# Edits to a minibinder against a Shewanella transcriptional regulator

The target is a helix-turn-helix transcriptional regulator from *Shewanella*.

Target sequence: MTLNENENNLLKELFPTLTPRQLEVMKDFSLGMTTSQLQTKANCSRTAIEKHLADLRAEFGCTSSNEIRTIFLNNVVIKVLQATAINK

Starting binder sequence: SRRLQELAEAAAAALAAQLIRERRAAGATDPVTRRALRAFIRREIRRAARAPSERGSPSSEQRLLDLLTRHFVRHVRDNGLEDDLPGVVDNQ

Computed backbone of the complex, before any changes:
Amino acid sequence: MTLNENENNLLKELFPTLTPRQLEVMKDFSLGMTTSQLQTKANCSRTAIEKHLADLRAEFGCTSSNEIRTIFLNNVVIKVLQATAINK
Amino acid sequence: SRRLQELAEAAAAALAAQLIRERRAAGATDPVTRRALRAFIRREIRRAARAPSERGSPSSEQRLLDLLTRHFVRHVRDNGLEDDLPGVVDNQ
């Protein structure tokens, strides 16, 4: 699954300190891609993917890659809640 | 609005990925019932908005649940995820 322009803008709004590469890796990983699938999509080594995941863990202060997925999900759901409140 | 729809679509994708991951970890193969889907989504709303004030009123939570459920079902259908989430499209 690749980022379109609208998805990229949304993700940058949610996670403004992340680079475009970090946003894409976080999204794909949180949406269920394995490290092998991430390697193929990004055309990079396993070591490069593990570095990206380590950088994400450091950015969020978490110790497991699964926490990255939880952070992604929680932030998206909260943003919908906030947007619903504003539009109502 | 377009922004709310885009956000809800992103949330639906993330929710679907989370439910697929949980079901795979549990070895679940049974159809996802309407009740189970809505319970899952409500759980995730409450996890994200831990304080009751963040969740808003009960009617606001219900509207969010309805919105996310609709986008979840659409996401499953549009992305061909029925094998991973059997019953979601048919039970709604």

All structures and binding outcomes here are computed by a model, not measured.

## Ala48 to Trp and Leu64 to Ile

This pair of binder edits is predicted to destabilize the complex severely. In the starting design, the first parent, Ala48 in helix 2 sits against target Asn74, Val77 and Ile78, and Leu64 in helix 3 meets target Val80 and Leu81. The mutant cannot be placed reliably on the target. Tryptophan may be too bulky here, though its effect cannot be separated from the isoleucine's.

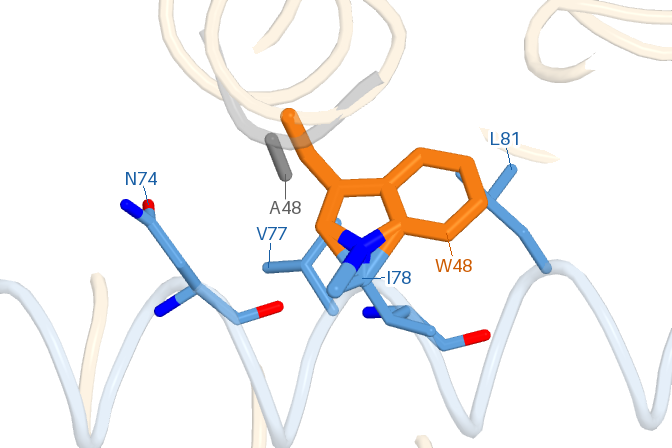
Ala48 to Trp, with the old side chain gray, the new one orange, and target Asn74, Val77, Ile78 and Leu81 blue. Here and below, any dashes link polar atoms that lie close in one sampled model; a bond that most other predictions lack is treated as absent in the text.

## Ala8 to Ser and Ala13 to Arg

By the model, these helix 1 edits make binding less likely. Serine, like the alanine before it, only grazes target Val80. Arg13 keeps alanine's contact with target Leu31 and adds a salt bridge to target Glu7. The contacts do not explain the decline, and the parent stays.

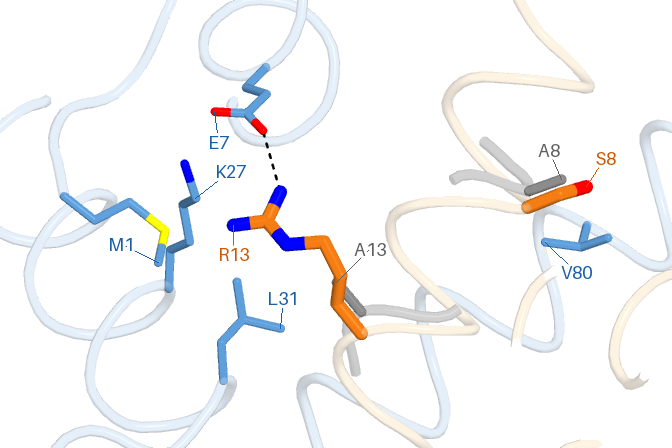
Ala13 to Arg and Ala8 to Ser, with target Glu7, Leu31 and Val80.

## Leu68 to Val

Valine at this helix 3 position leaves the mutant far less likely to bind, by the model. Leu68 only brushes target Val80, yet without it no dependable binding arrangement emerges. Valine is shorter and, being β-branched, less suited to a helix, so it may disturb the binder's own structure.

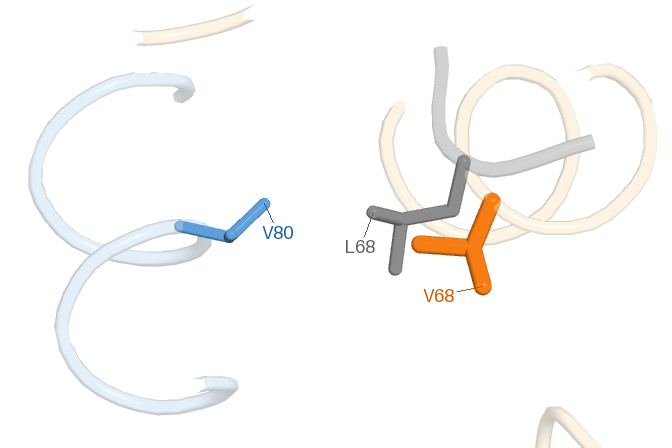
Leu68 to Val, with target Val80.

## Glu54 to Leu, Gly56 to Val and Ser60 to Val

Together, these edits are predicted to stabilize the complex greatly, and the mutant becomes the parent. Previously, loop residue Glu54 just reached target Leu81, while Gly56 in the loop and Ser60 in helix 3 made no lasting contact. Now Val56 packs against Leu81, Val60 touches it lightly, and Leu54 skims both it and target Ile78. Binder Pro52 also gains Ile78, while binder Glu44 loses target Leu73.

Surrounding Leu81 with nonpolar side chains probably shields it from water, although no single edit can take the credit.

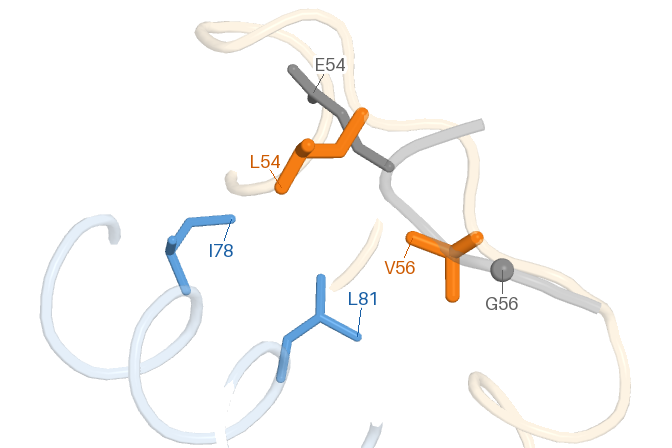
Glu54 to Leu and Gly56 to Val, with target Ile78 and Leu81.

## Leu4 to Tyr, Arg21 to Met and Leu54 to Ile

This combination is predicted to destabilize the complex and is dropped. In helix 1, Tyr4 firms up leucine's light contacts with target Ala83 and Thr84 and hydrogen-bonds to Thr84. Met21 still meets target Arg69, without arginine's like charge. Ile54 remains loosely engaged, and binder Val60 gains target Ala85. However, binder Ala48 and Pro52 lose target Asn74 and Ile78, respectively. The contacts single out no culprit.

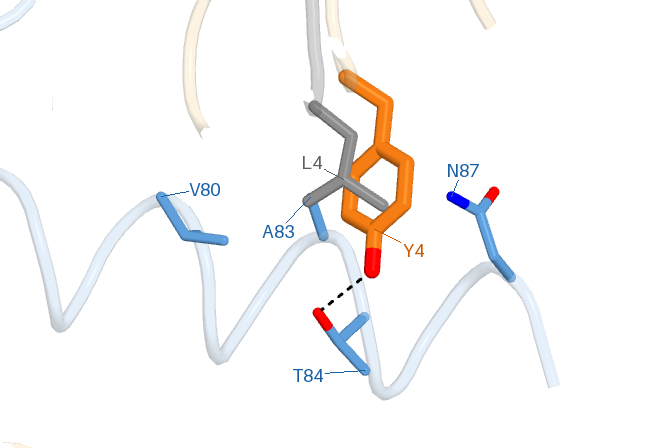
Leu4 to Tyr, with target Val80, Ala83, Thr84 and Asn87.

## Glu6 to Gln and Leu64 to Ala

The model finds this mutant more likely to bind, and both edits carry forward. Gln6 in helix 1 stays against target Asn6 but lacks glutamate's charge and hydrogen bond. Ala64 trades leucine's packing against target Val80 and Leu81 for faint contact with Leu81 and Thr84.

Meanwhile, binder Leu4, Glu44 and Ile45 gain target Thr84, Leu73 and Leu81, respectively, perhaps because the smaller residue lets the helices settle differently. Binder Ala48 and Pro52 lose the same contacts as in the previous mutant, so those losses alone need not be harmful.

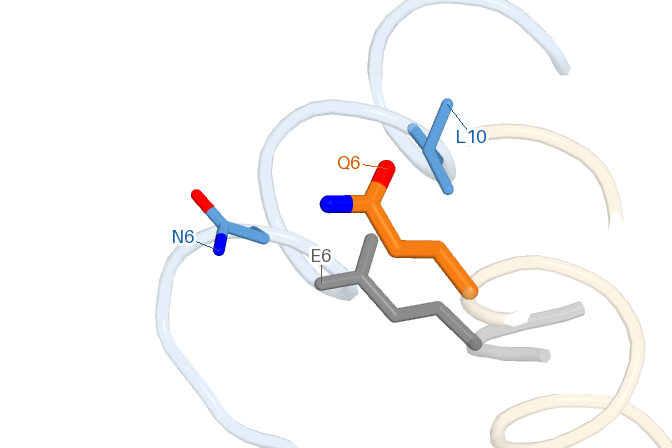
Glu6 to Gln, with target Asn6 and Leu10.

## Ala10 to Leu

This single edit in helix 1 is predicted to stabilize the complex, giving a new parent. Alanine scarcely reaches target Leu3, Glu7 and Val76, whereas leucine rests against target Phe72 and Val76. The longer side chain likely fills hydrophobic space that a methyl group leaves open.

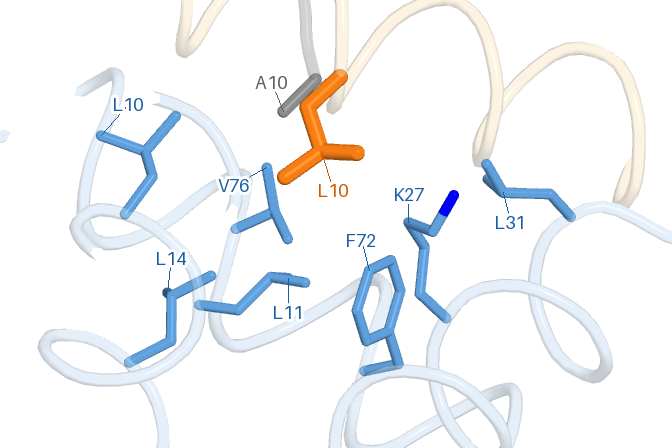
Ala10 to Leu, with target residues including Phe72 and Val76.

## Glu44 to Leu and Arg63 to Asp

Predicted stability hardly changes with this pair, so the parent stays. Leu44 in helix 2 lies against target Leu73, as glutamate does. Arg63 in helix 3 hydrogen-bonds to the backbone of target Thr84 and Asn87 and packs against Thr84 and Lys88. Aspartate replaces all this with a salt bridge to Lys88, which binder Val60 now also meets. Gains and losses may balance.

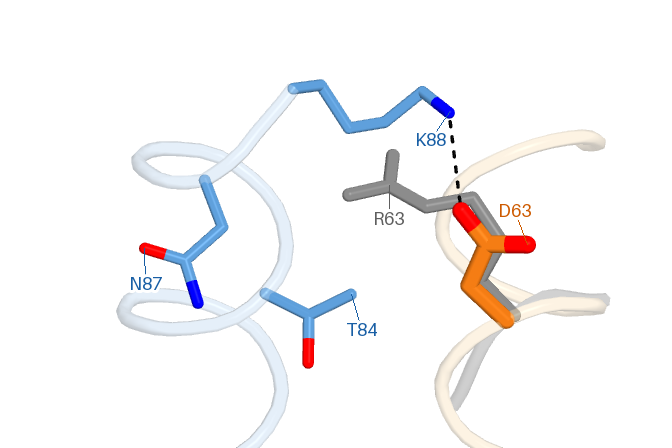
Arg63 to Asp, with target Thr84, Asn87 and Lys88.

## Arg63 to Phe

By the model, this mutant is about as likely to bind as the parent, and it is not kept. The ring preserves packing with target Thr84 and Lys88 but cannot make arginine's hydrogen bonds, which therefore seem dispensable. Binder Leu4 also loses Thr84.

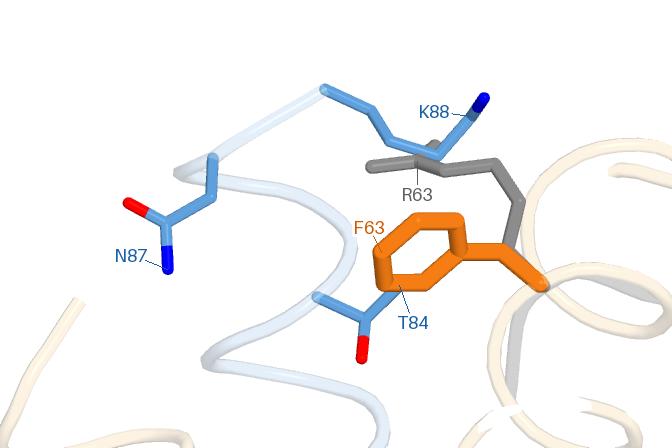
Arg63 to Phe, with target Thr84, Asn87 and Lys88.

## Gln6 to Arg

Arginine here leaves predicted stability essentially unchanged. It retains glutamine's contact with target Asn6 and extends to target Leu10, while binder Leu4 loses target Thr84. The added charge finds no salt bridge, and Gln6 stays.

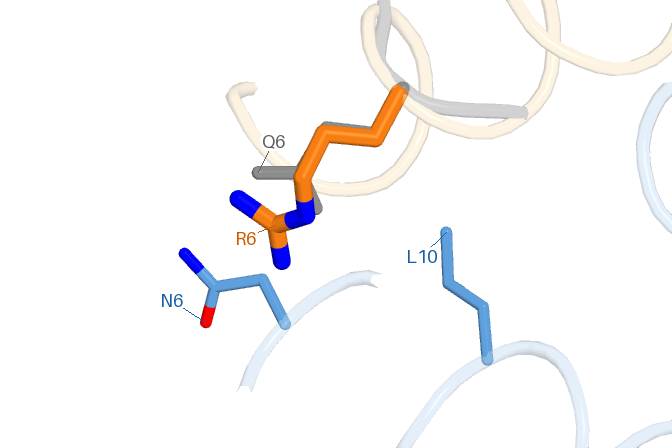
Gln6 to Arg, with target Asn6 and Leu10.

## Ser53 to Gly, Arg63 to Phe and Leu65 to Tyr

These edits make little difference to the modelled likelihood of binding and are set aside. Neither loop position 53 nor helix 3 position 65 engages the target consistently, before or after. Phe63 again lies against target Thr84 and Lys88. Binder Leu4 loses Thr84, and binder Leu54 loses target Ile78 and Gln82, without evident net cost.

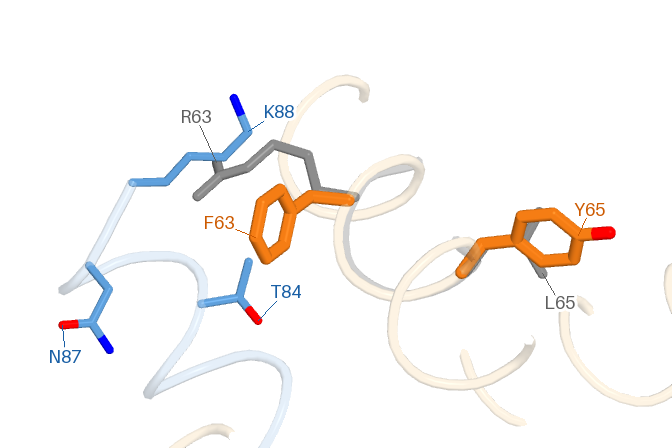
Arg63 to Phe and Leu65 to Tyr, with target Thr84, Asn87 and Lys88.

## Ser1 to Leu, Ala17 to Tyr and Ala48 to Phe

The model predicts that these edits destabilize the complex. At the N-terminus, Leu1 gives up serine's hydrogen bond to target Asn87. Tyr17 in helix 1 keeps target Leu31, adds Gly32 and Arg69, and hydrogen-bonds to the latter. Phe48 meets target Leu73, Asn74 and Val77, where alanine meets Val77 and Ile78.

Although binder Leu10 gains target Lys27, binder Leu4, Arg21 and Glu44 each lose a contact. Rings in place of closely packed alanines may prop the surfaces apart.

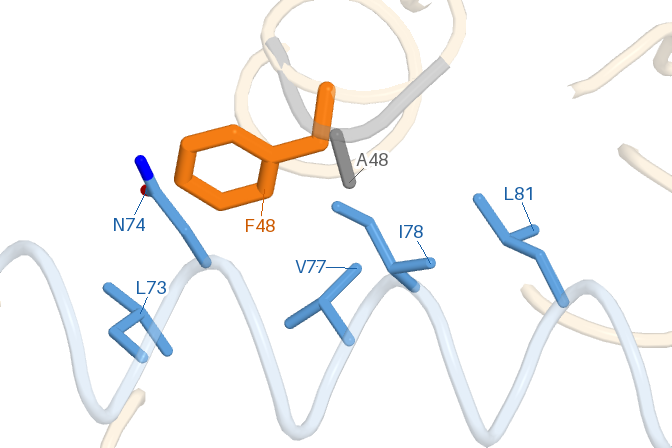
Ala48 to Phe, with target Leu73, Asn74, Val77 and Ile78.

## Ser1 to Thr

Threonine is predicted to leave the complex about as stable, and is not adopted. It only brushes target Asn87, where serine forms a hydrogen bond. That bond probably contributes little, which suggests the previous mutant's trouble lies with one or both rings.

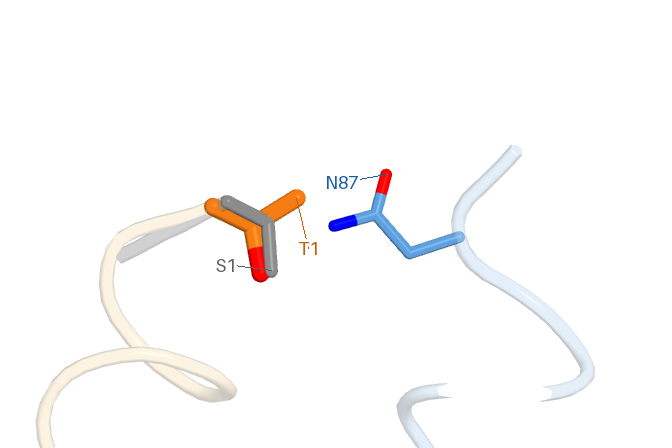
Ser1 to Thr, with target Asn87.

## Leu10 to Phe, Ala14 to Thr and Arg63 to Gly

This mutant is less likely to bind than the parent, by the model. Phe10 keeps target Phe72 and Val76 and adds Leu11 and Lys27. Thr14 in helix 1, like alanine, meets target Phe72 and Leu73. Gly63 retains only a trace of contact with target Thr84, and binder Ala13 loses target Leu31. Crowding along helix 1, a hydroxyl among nonpolar groups, or glycine's flexibility and missing side chain could each be responsible.

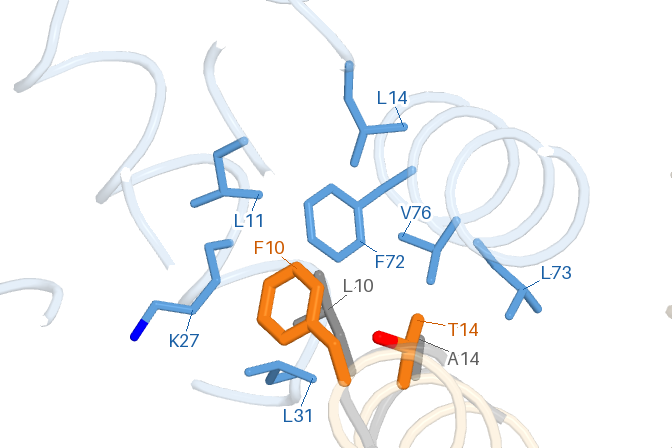
Leu10 to Phe and Ala14 to Thr, with target Leu11, Lys27, Phe72, Leu73 and Val76.

## Arg47 to Ala, Pro52 to Gly and Leu54 to Gln

Predicted stability holds roughly level, and the parent is retained. Position 47 in helix 2 is peripheral with either residue, and Gly52 grazes target Ile78, which the parent's proline no longer engages. Gln54 exchanges leucine's packing against target Ile78, Leu81 and Gln82 for a hydrogen bond to Gln82. Contacts also shift at binder Leu4, Glu44 and Ala48. In this setting, position 54 apparently need not be hydrophobic.

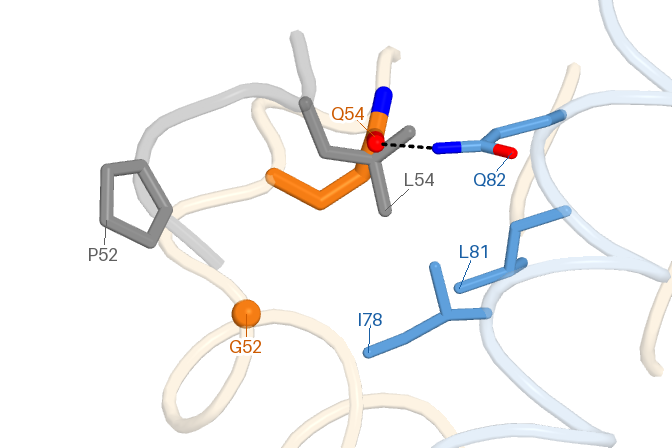
Leu54 to Gln and Pro52 to Gly, with target Ile78, Leu81 and Gln82.

## Leu4 to Tyr and Gln6 to Tyr

With both tyrosines, binding is about equally likely, by the model, and neither is kept. Tyr4 retains target Ala83 and Thr84 and hydrogen-bonds to Thr84, but loses Asn87. Tyr6 shifts from target Asn6 to target Leu10, while the binder's own Leu10 gains target Leu31. This end of helix 1 seems to have room for rings without benefiting from them.

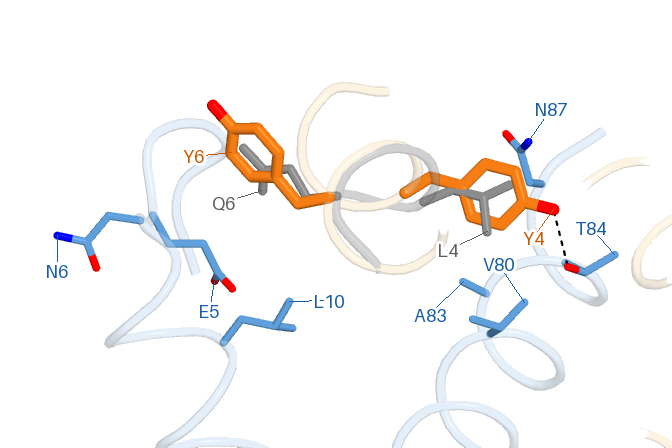
Leu4 to Tyr and Gln6 to Tyr, with target Asn6, Leu10, Ala83 and Thr84.

## Leu4 to Phe and Leu10 to Lys

A large destabilization is predicted for this pair. The binder docks differently, with position 4 moving from target Ala83, Thr84 and Asn87 to Val77, Val80 and Leu81. Lys10 leaves target Phe72 and Val76 for Met1, Leu31 and Leu73, hydrogen-bonding to the Leu31 backbone. Since position 4 can accept tyrosine, the cost of burying a charge at position 10 is the likelier cause, though it is not isolated.

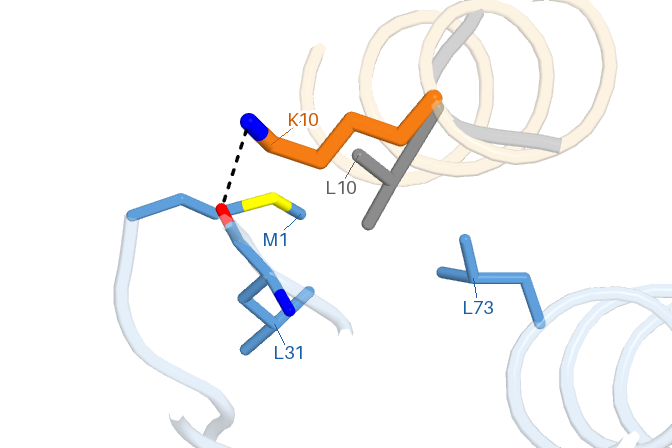
Leu10 to Lys, with the old binder overlaid on the new pose beside target Met1, Leu31 and Leu73.

## The final design

The best design overall is the parent established by Ala10 to Leu, which also carries Glu6 to Gln, Glu54 to Leu, Gly56 to Val, Ser60 to Val and Leu64 to Ala. By the model, it is far more likely to bind than the start, and its interface is predicted with confidence.

Final binder sequence: SRRLQQLAELAAAALAAQLIRERRAAGATDPVTRRALRAFIRREIRRAARAPSLRVSPSVEQRALDLLTRHFVRHVRDNGLEDDLPGVVDNQ

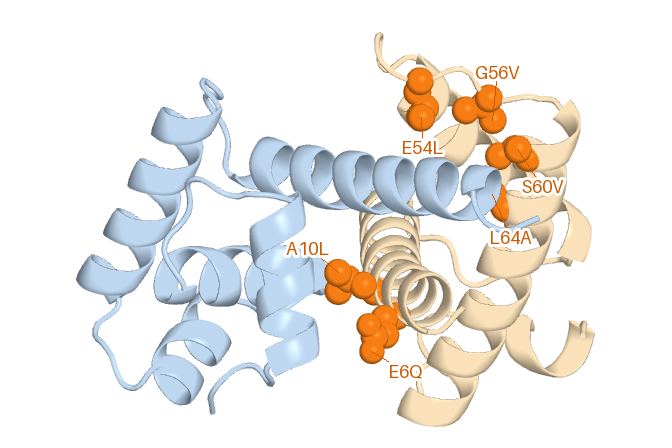
The final complex, with the target pale blue, the binder pale orange, and side chains that differ from the start as orange spheres.

## What this target wants from a binder

The predictions favor nonpolar coverage of the target's helical surface from Phe72 to Ala85. The clearest preference is leucine at binder position 10, against target Phe72 and Val76. Binder Ala14, Leu15, Gln18 and Glu44 surround target Leu73, while binder Ile45, Leu54 and Val56 cover target Leu81, with binder Val60 nearby. Leucine is strongly favored over valine at position 68, facing target Val80.

Alanine appears preferable at binder positions 13, 14, 17, 48 and 64, though that evidence comes from combined edits. Positions 1, 4, 6, 44, 54 and 63 each tolerate some substitution. The predictions argue against lysine at 10, large rings at 17 or 48 and possibly glycine at 63, and they do not reliably reward an extra hydrogen bond or salt bridge.